The target is a DUF5085 family protein from Clostridium, possibly just one domain of it.

Target sequence: MYTNPKDNLRFSNVVSKKVNFYYKNMEEEVNNFFKSITSKKLSAKGPFFYSINSLPMAEQVEGEFFMPIHEDLIFDLYDLDFHSYYSIENMVSTCIYEDIENNTELAYFNLITYINDNNLYQITPIFHIVSGDSSMRYVFVKIGVTERQKNRDAFK

Starting nanobody, numbered sequentially rather than by an antibody scheme: DVQLVESGGGLVQAGGSLRLSCAASGFTFRDPWMYWGRQAPGKGREWVSGIVGKKGSTAYASSVKGRFTISRDNAKNTLYLQMNNLKPEDTALYYCVKLEYSYDSPSGEYNNDAYWGQGTQVTVSS

Here is the predicted structure of the unmutated complex.
Amino acid sequence: MYTNPKDNLRFSNVVSKKVNFYYKNMEEEVNNFFKSITSKKLSAKGPFFYSINSLPMAEQVEGEFFMPIHEDLIFDLYDLDFHSYYSIENMVSTCIYEDIENNTELAYFNLITYINDNNLYQITPIFHIVSGDSSMRYVFVKIGVTERQKNRDAFK
Amino acid sequence: DVQLVESGGGLVQAGGSLRLSCAASGFTFRDPWMYWGRQAPGKGREWVSGIVGKKGSTAYASSVKGRFTISRDNAKNTLYLQMNNLKPEDTALYYCVKLEYSYDSPSGEYNNDAYWGQGTQVTVSS
Repeated sequence: MYTNPKDNLRFSNVVSKKVNFYYKNMEEEVNNFFKSITSKKLSAKGPFFYSINSLPMAEQVEGEFFMPIHEDLIFDLYDLDFHSYYSIENMVSTCIYEDIENNTELAYFNLITYINDNNLYQITPIFHIVSGDSSMRYVFVKIGVTERQKNRDAFK
Repeated sequence: DVQLVESGGGLVQAGGSLRLSCAASGFTFRDPWMYWGRQAPGKGREWVSGIVGKKGSTAYASSVKGRFTISRDNAKNTLYLQMNNLKPEDTALYYCVKLEYSYDSPSGEYNNDAYWGQGTQVTVSS
């Protein structure tokens, strides 16, 4: 599985919703998020992406759903947050091209192993950017990182 | 205290087999995120094989795929590496690693440290 060591996440005009749900209900929760966007007459631009803050593969998922929209100033959102831009730099990432359900935990394991082996430290939730269409679906998995403190004597 | 103790290394001729064990203690061995690494003399550390999750999903470095098999026994708190068709380039100190991964919701902080074993030497003669 290829790891991109220098990636980012950048989107304008993003609506989001913090979520907490039992993992088997994810499809329903995502559909409810999409309905909330359409009911407010917002125009989804995409891609849909989400973060998971809880432990990977935990049954109770704590996270956030995100949707870039075409509108640039929004009022009266109640249960949605608005970000005029959403940006994370210095990410490591990989892509899941097939068997997404079965390869998600392996993708997390590979990224966390990479972070540890390269003296890095995770500073953001795990982000999932759902890309492609019904004929070819793929998911970018991205984690924001920073360098761990190095031993000063190693540079003398 | 997490402790990892490797065993099963030794001297073997090329084409031979060895089975490494990693005895784990100091944590609940419930489908932990673990891997085998190795370090040859004068070289950096190389990731060899990992096993994760309830399904026991496995991954292998291309250099060992088809020759090495990772497994675990949760009842014995033990990680295994079956190494077949050994080659001189497999000569290394082999160590097991447990990934520590956690999230503290109040602080927003992640922990992605690791615990390392001391290693067991594998030497493959030509």

All structures and binding effects described here were predicted by computation, and none was measured.

The first mutant, p.Asp113Tyr in CDR3, was predicted to be helpful. The binder's Asp113 had formed a salt bridge with Arg148 in a target loop, whereas the tyrosine only grazed the target's Asn116. The contacts do not explain the gain, but they suggest that the salt bridge was dispensable, as exposed ion pairs often are when water competes for both charges. This mutant became the working design.

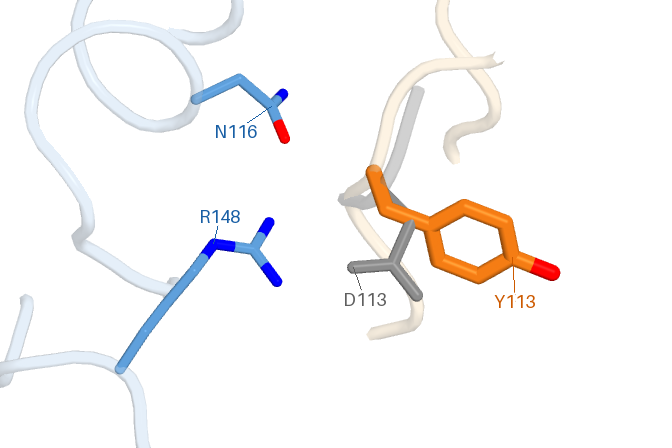
The change p.Asp113Tyr near target Asn116 and Arg148, with the old side chain in gray, the new one in orange and target residues in blue. Each close-up shows one of several predicted models, with close polar atoms joined by dashes; the text follows the consensus of the predictions, so the two can differ.

With p.Leu99Tyr/p.Tyr110Phe, both in CDR3, the modelled interaction got much weaker. The binder's Leu99 had rested against Phe109, Ile112, Thr113 and Asn116 on a target helix, and its Tyr110 against the target's Gln122, Thr124 and Pro125. The mutant could not be placed reliably on the target. A bulkier side chain at 99 might have crowded the helix, and the lost hydroxyl at 110 might have mattered, but this pair could not separate the two effects. Neither change was kept.

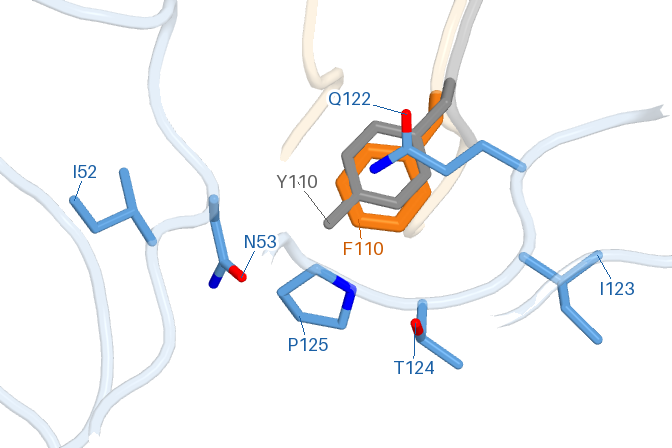
The change p.Tyr110Phe beside target Asn53, Gln122, Thr124 and Pro125.

The CDR3 change p.Tyr101Leu made the modelled interaction stronger. The tyrosine had touched the target's Leu55, Pro56, Ile112 and Gln122, with a hydrogen bond to the last. Leucine kept only the nonpolar contacts with Pro56 and Ile112. Elsewhere, the binder's Tyr35 and Tyr103 gained hydrogen bonds to target Asn116 and Glu62, respectively, and its framework residue Trp47 met target Thr113. The smaller side chain may have let the surrounding surfaces settle together. Leu101 joined the working design.

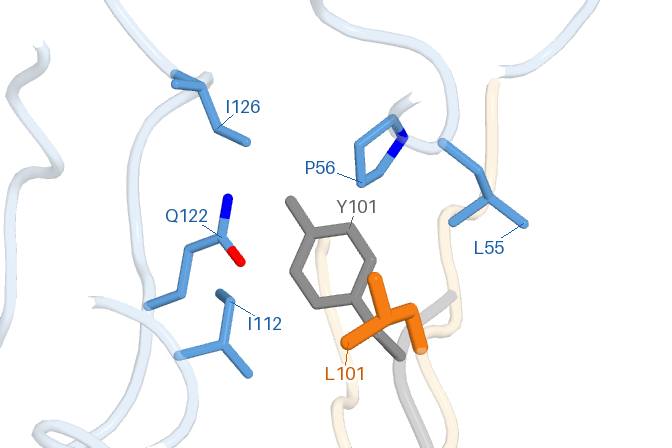
The change p.Tyr101Leu among target Leu55, Pro56, Ile112 and Gln122.

The CDR3 pair p.Tyr103Ser/p.Asn112Ser was predicted to be very harmful. The binder's Tyr103 had lain along the target loop from Asn53 to Leu55 and hydrogen-bonded to Glu62 on a strand, while its Asn112 had bonded to target Gln122. With serines at both sites, no dependable binding arrangement emerged. Serine is polar but probably too short to reach the same partners, although the loss could not be assigned to either change. The pair was dropped.

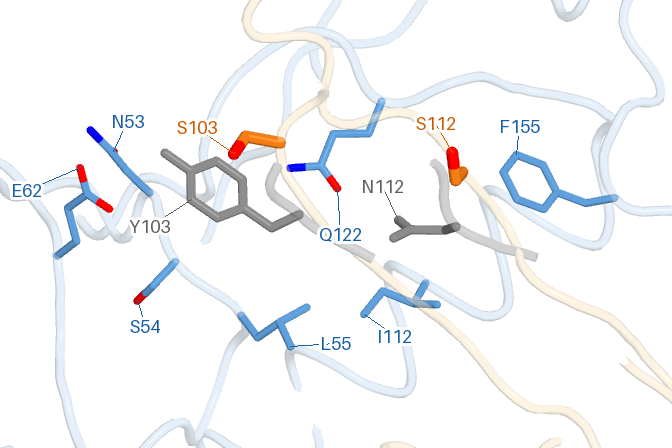
The changes p.Tyr103Ser/p.Asn112Ser with target Asn53, Ser54, Leu55, Glu62, Ile112 and Gln122.

The modelled interaction weakened with p.Tyr110Trp in CDR3. Tryptophan still covered the target's Gln122, Thr124 and Pro125, leaned on Asn53, and made a backbone hydrogen bond with target Tyr121. However, tyrosine's hydrogen bond to the backbone of target Asn53 disappeared. The binder's Trp33 also lost target Pro56, and its Tyr103 lost both the Ser54 contact and the bond to Glu62. The larger ring seemed to fit at its neighbours' expense, and Tyr110 stayed.

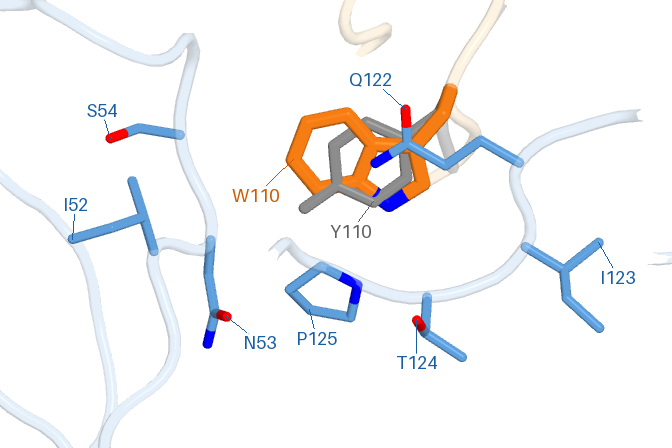
The change p.Tyr110Trp near target Asn53, Ser54, Gln122, Thr124 and Pro125.

In CDR2, p.Gly53Arg was predicted to be strongly harmful. Glycine had only brushed Glu105 on the target helix, and arginine did no more, forming no salt bridge despite its opposite charge. The binder's Trp47 gained a contact with target Phe109, so the contacts gave no clear reason for the loss. The loop may depend on glycine's small size or backbone freedom. The glycine was retained.

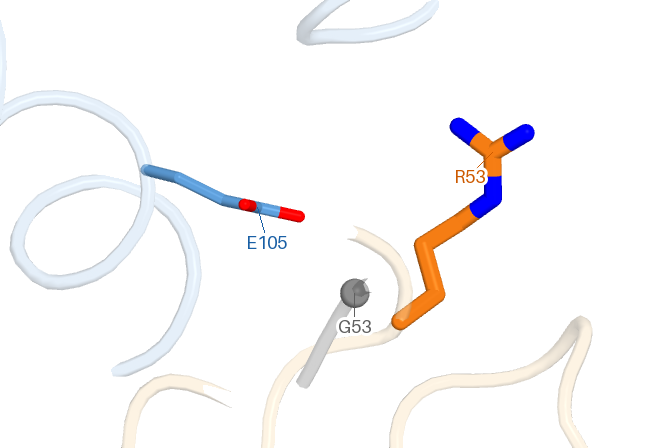
The change p.Gly53Arg beside target Glu105, with the old binder laid onto the new pose.

The CDR1 mutant p.Arg30Ser/p.Pro32Ala was predicted to be helpful. Neither position touched the target consistently before or after. The binder's Asn112 gained a contact with target Ile112, while its Tyr35 lost the bond to target Asn116 and its Val52 parted from target Leu106. These shifts do not account for the result. An indirect effect on the loop carrying the binder's Trp33 is possible, but neither change could be credited alone. Both entered the working design.

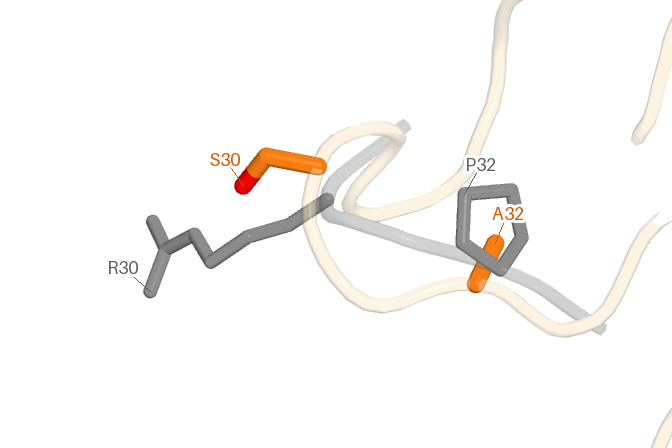
The changes p.Arg30Ser/p.Pro32Ala, with no target residue close enough to be drawn.

After p.Glu100Ile in CDR3, the modelled interaction got stronger. Neither glutamate nor isoleucine made lasting contact with the target, but the binder's Tyr110 now also pressed against target Asn53. Position 100 lies between the contacting residues Leu99 and Leu101, so an uncharged, beta-branched side chain may have steadied this stretch of the binder. Ile100 was carried forward.

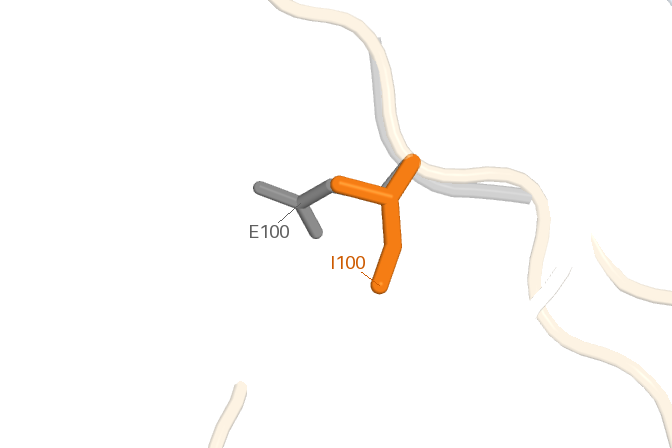
The change p.Glu100Ile, with no target residue near enough to be shown.

The CDR3 change p.Tyr110Gln left the modelled interaction far weaker. Tyrosine had combined a hydrogen bond to the backbone of target Asn53 with close contact against that residue, Gln122, Thr124 and Pro125. The glutamine mutant had no trustworthy placement on the target. Glutamine can form hydrogen bonds, but it is flexible and lacks the broad, flat ring that this patch apparently favored. The working design kept its tyrosine.

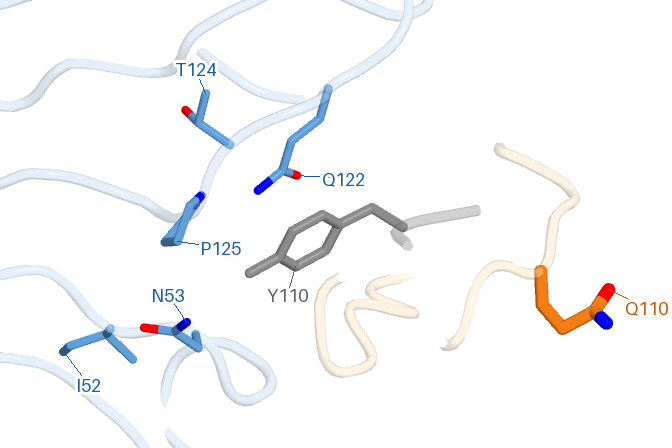
The change p.Tyr110Gln, laid onto the earlier design's pose, near target Asn53, Gln122, Thr124 and Pro125.

Combining changes in CDR2 and CDR3, p.Gly53Ala/p.Ser102Asp was predicted to be harmful. Ala53 made a backbone hydrogen bond to target Glu105, while Asp102, like the serine before it, only skimmed target Leu55. The binder's Val52 and Ser57 gained contact with target Leu106, but its Lys55 lost a hydrogen bond to target Asn102. A shifted CDR2 would fit the idea that position 53 prefers glycine, yet a new charge near a nonpolar target residue could also have been costly. Both changes were set aside.

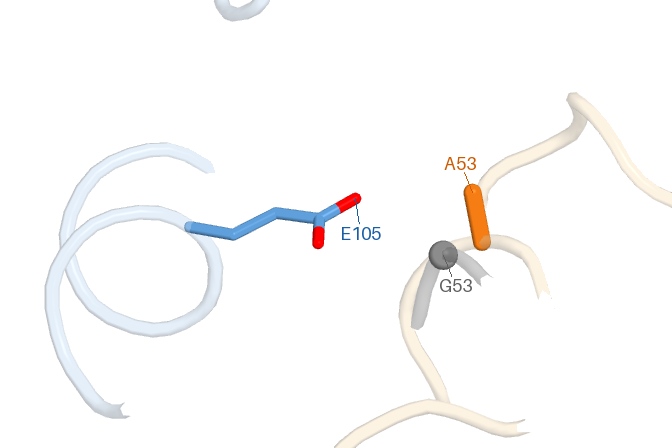
The change p.Gly53Ala next to target Glu105.

A large weakening of the modelled interaction followed p.Tyr103Leu/p.Ala114Arg in CDR3. The binder's Tyr103 had spanned the target's Asn53, Ser54, Leu55 and Glu62, whereas its Ala114 had scarcely reached target Asn116. No convincing complex was found for the mutant. Leucine offers neither a ring nor a hydroxyl for Glu62, which makes it a plausible cause, but the long, charged arginine could not be excluded. The working design was unchanged.

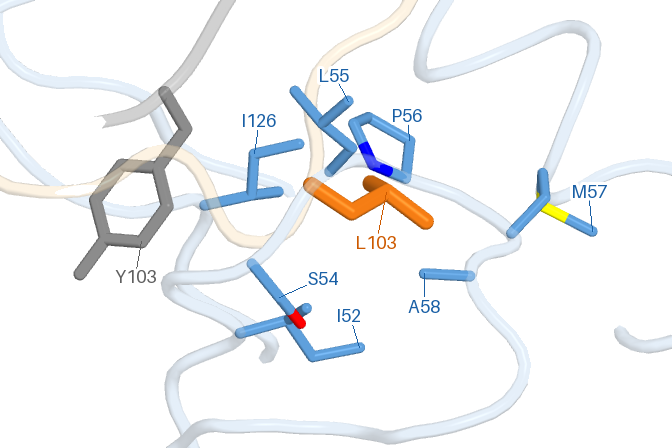
The change p.Tyr103Leu, laid onto the earlier design's pose, near target Ser54, Leu55, Pro56 and Met57.

On its own, p.Tyr103Ser was predicted to be very harmful. In place of a complex with tyrosine lying on the target's Asn53 to Leu55 loop and bonding to Glu62, there was again no reliable pose. Losing this CDR3 tyrosine was therefore enough, and it could explain both earlier pairs that removed it. A hydroxyl without the ring's reach and surface was apparently of little use, so Tyr103 remained.

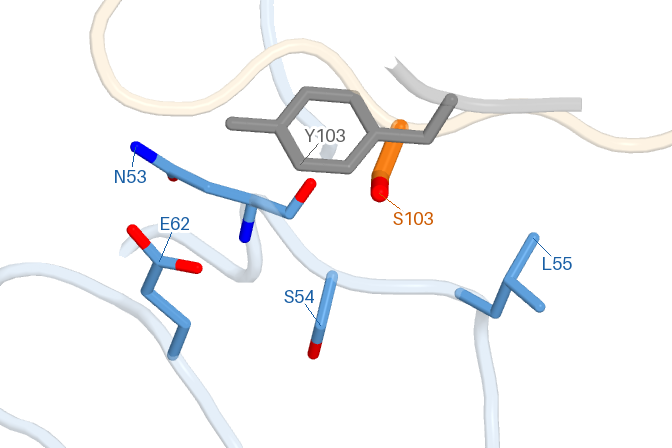
The change p.Tyr103Ser beside target Asn53, Ser54, Leu55 and Glu62.

The modelled interaction got much weaker with p.Lys55Thr/p.Asn112Leu, in CDR2 and CDR3. Thr55 traded lysine's hydrogen bond to target Asn102 for backbone and side-chain bonds with target Glu105. Leu112 touched the target's Ile112 and Asn116 but could not keep asparagine's bond to Gln122. Meanwhile, the binder's Leu99, Leu101 and Tyr103 lost contact with target Phe109, Ile112 and Leu55, respectively. The new contacts seemingly failed to repay this loosening of the nonpolar core, whichever change caused it. Neither was adopted.

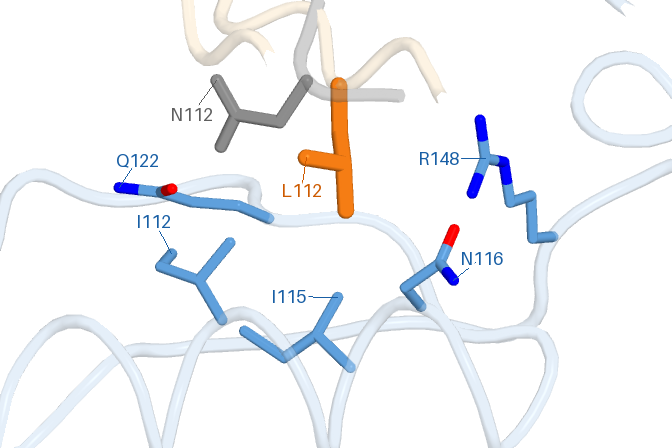
The change p.Asn112Leu among target Ile112, Asn116, Gln122 and Arg148.

At the base of CDR3, p.Leu99Pro was predicted to be severely harmful. Leucine had sat against Phe109 and Thr113 on the target helix, and with proline the binder had no credible position. Proline shortens the side chain, removes a backbone hydrogen-bond donor and restricts the chain, so it may have spoiled both the contact and the loop's shape. Leu99 was kept.

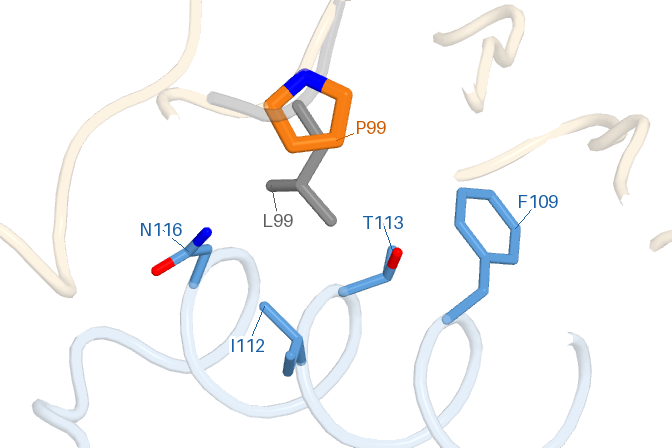
The change p.Leu99Pro, laid onto the earlier design's pose, facing target Phe109, Ile112, Thr113 and Asn116.

By itself, p.Tyr110Phe weakened the modelled interaction and was not kept. The CDR3 ring still lay on the target's Gln122, Thr124 and Pro125, and the residue added contact with Ile123 and a backbone hydrogen bond with Tyr121. Without the hydroxyl, however, the bond to the backbone of target Asn53 vanished, and the binder's Tyr103 slipped off target Ser54 and Leu55. As with tryptophan, a ring alone seemed to preserve the pose but not the full fit. The loss was milder than with p.Leu99Tyr/p.Tyr110Phe, suggesting that Tyr99 had contributed there, although the working design had since changed.

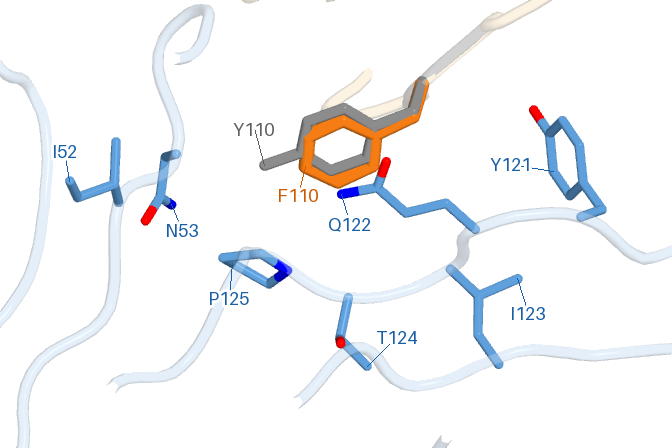
The change p.Tyr110Phe with target Asn53, Tyr121, Gln122, Ile123, Thr124 and Pro125.

The best design overall carried p.Arg30Ser/p.Pro32Ala/p.Glu100Ile/p.Tyr101Leu/p.Asp113Tyr. Its modelled interaction was far stronger than that of the starting nanobody, and its interface was predicted with confidence.

Final sequence: DVQLVESGGGLVQAGGSLRLSCAASGFTFSDAWMYWGRQAPGKGREWVSGIVGKKGSTAYASSVKGRFTISRDNAKNTLYLQMNNLKPEDTALYYCVKLILSYDSPSGEYNNYAYWGQGTQVTVSS

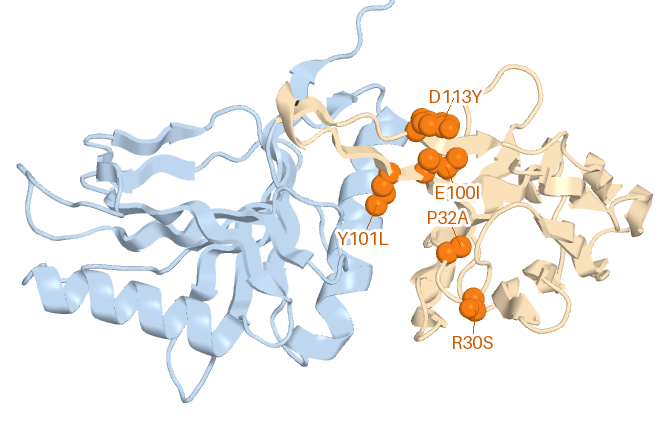
The whole final complex, with the target in pale blue, the binder in pale orange and side chains that differ from the start as orange spheres.

For this target, the predictions favored nonpolar cover over the helix face around Phe109, Ile112 and Thr113, and over nearby Pro56. The binder supplied this through Trp33, Tyr35, Trp47, Val52, Leu99 and Leu101, with leucine preferred to tyrosine at 101. Hydrogen bonds bordered the patch, from binder Trp33 to target Glu105, Tyr35 to Asp117, Lys55 to Asn102 and Asn112 to Gln122. The aromatic residues at 33, 35 and 47 and Val52 were never varied, so their importance rests on contacts alone.

The clearest predicted preference was for tyrosine at binder positions 103 and 110. Tyr103 covered the target's Asn53 to Leu55 loop and, together with binder Ser105, bonded to target Glu62. Tyr110 covered target Gln122, Thr124 and Pro125 while bonding to the backbone of Asn53. The predictions argued against replacing either tyrosine, putting proline at 99 or putting arginine in place of Gly53, and they did not require a salt bridge to target Arg148. They also rewarded changes just outside the contact surface, at 100 and at 30 and 32 together, possibly because these helped hold the contacting loops in shape.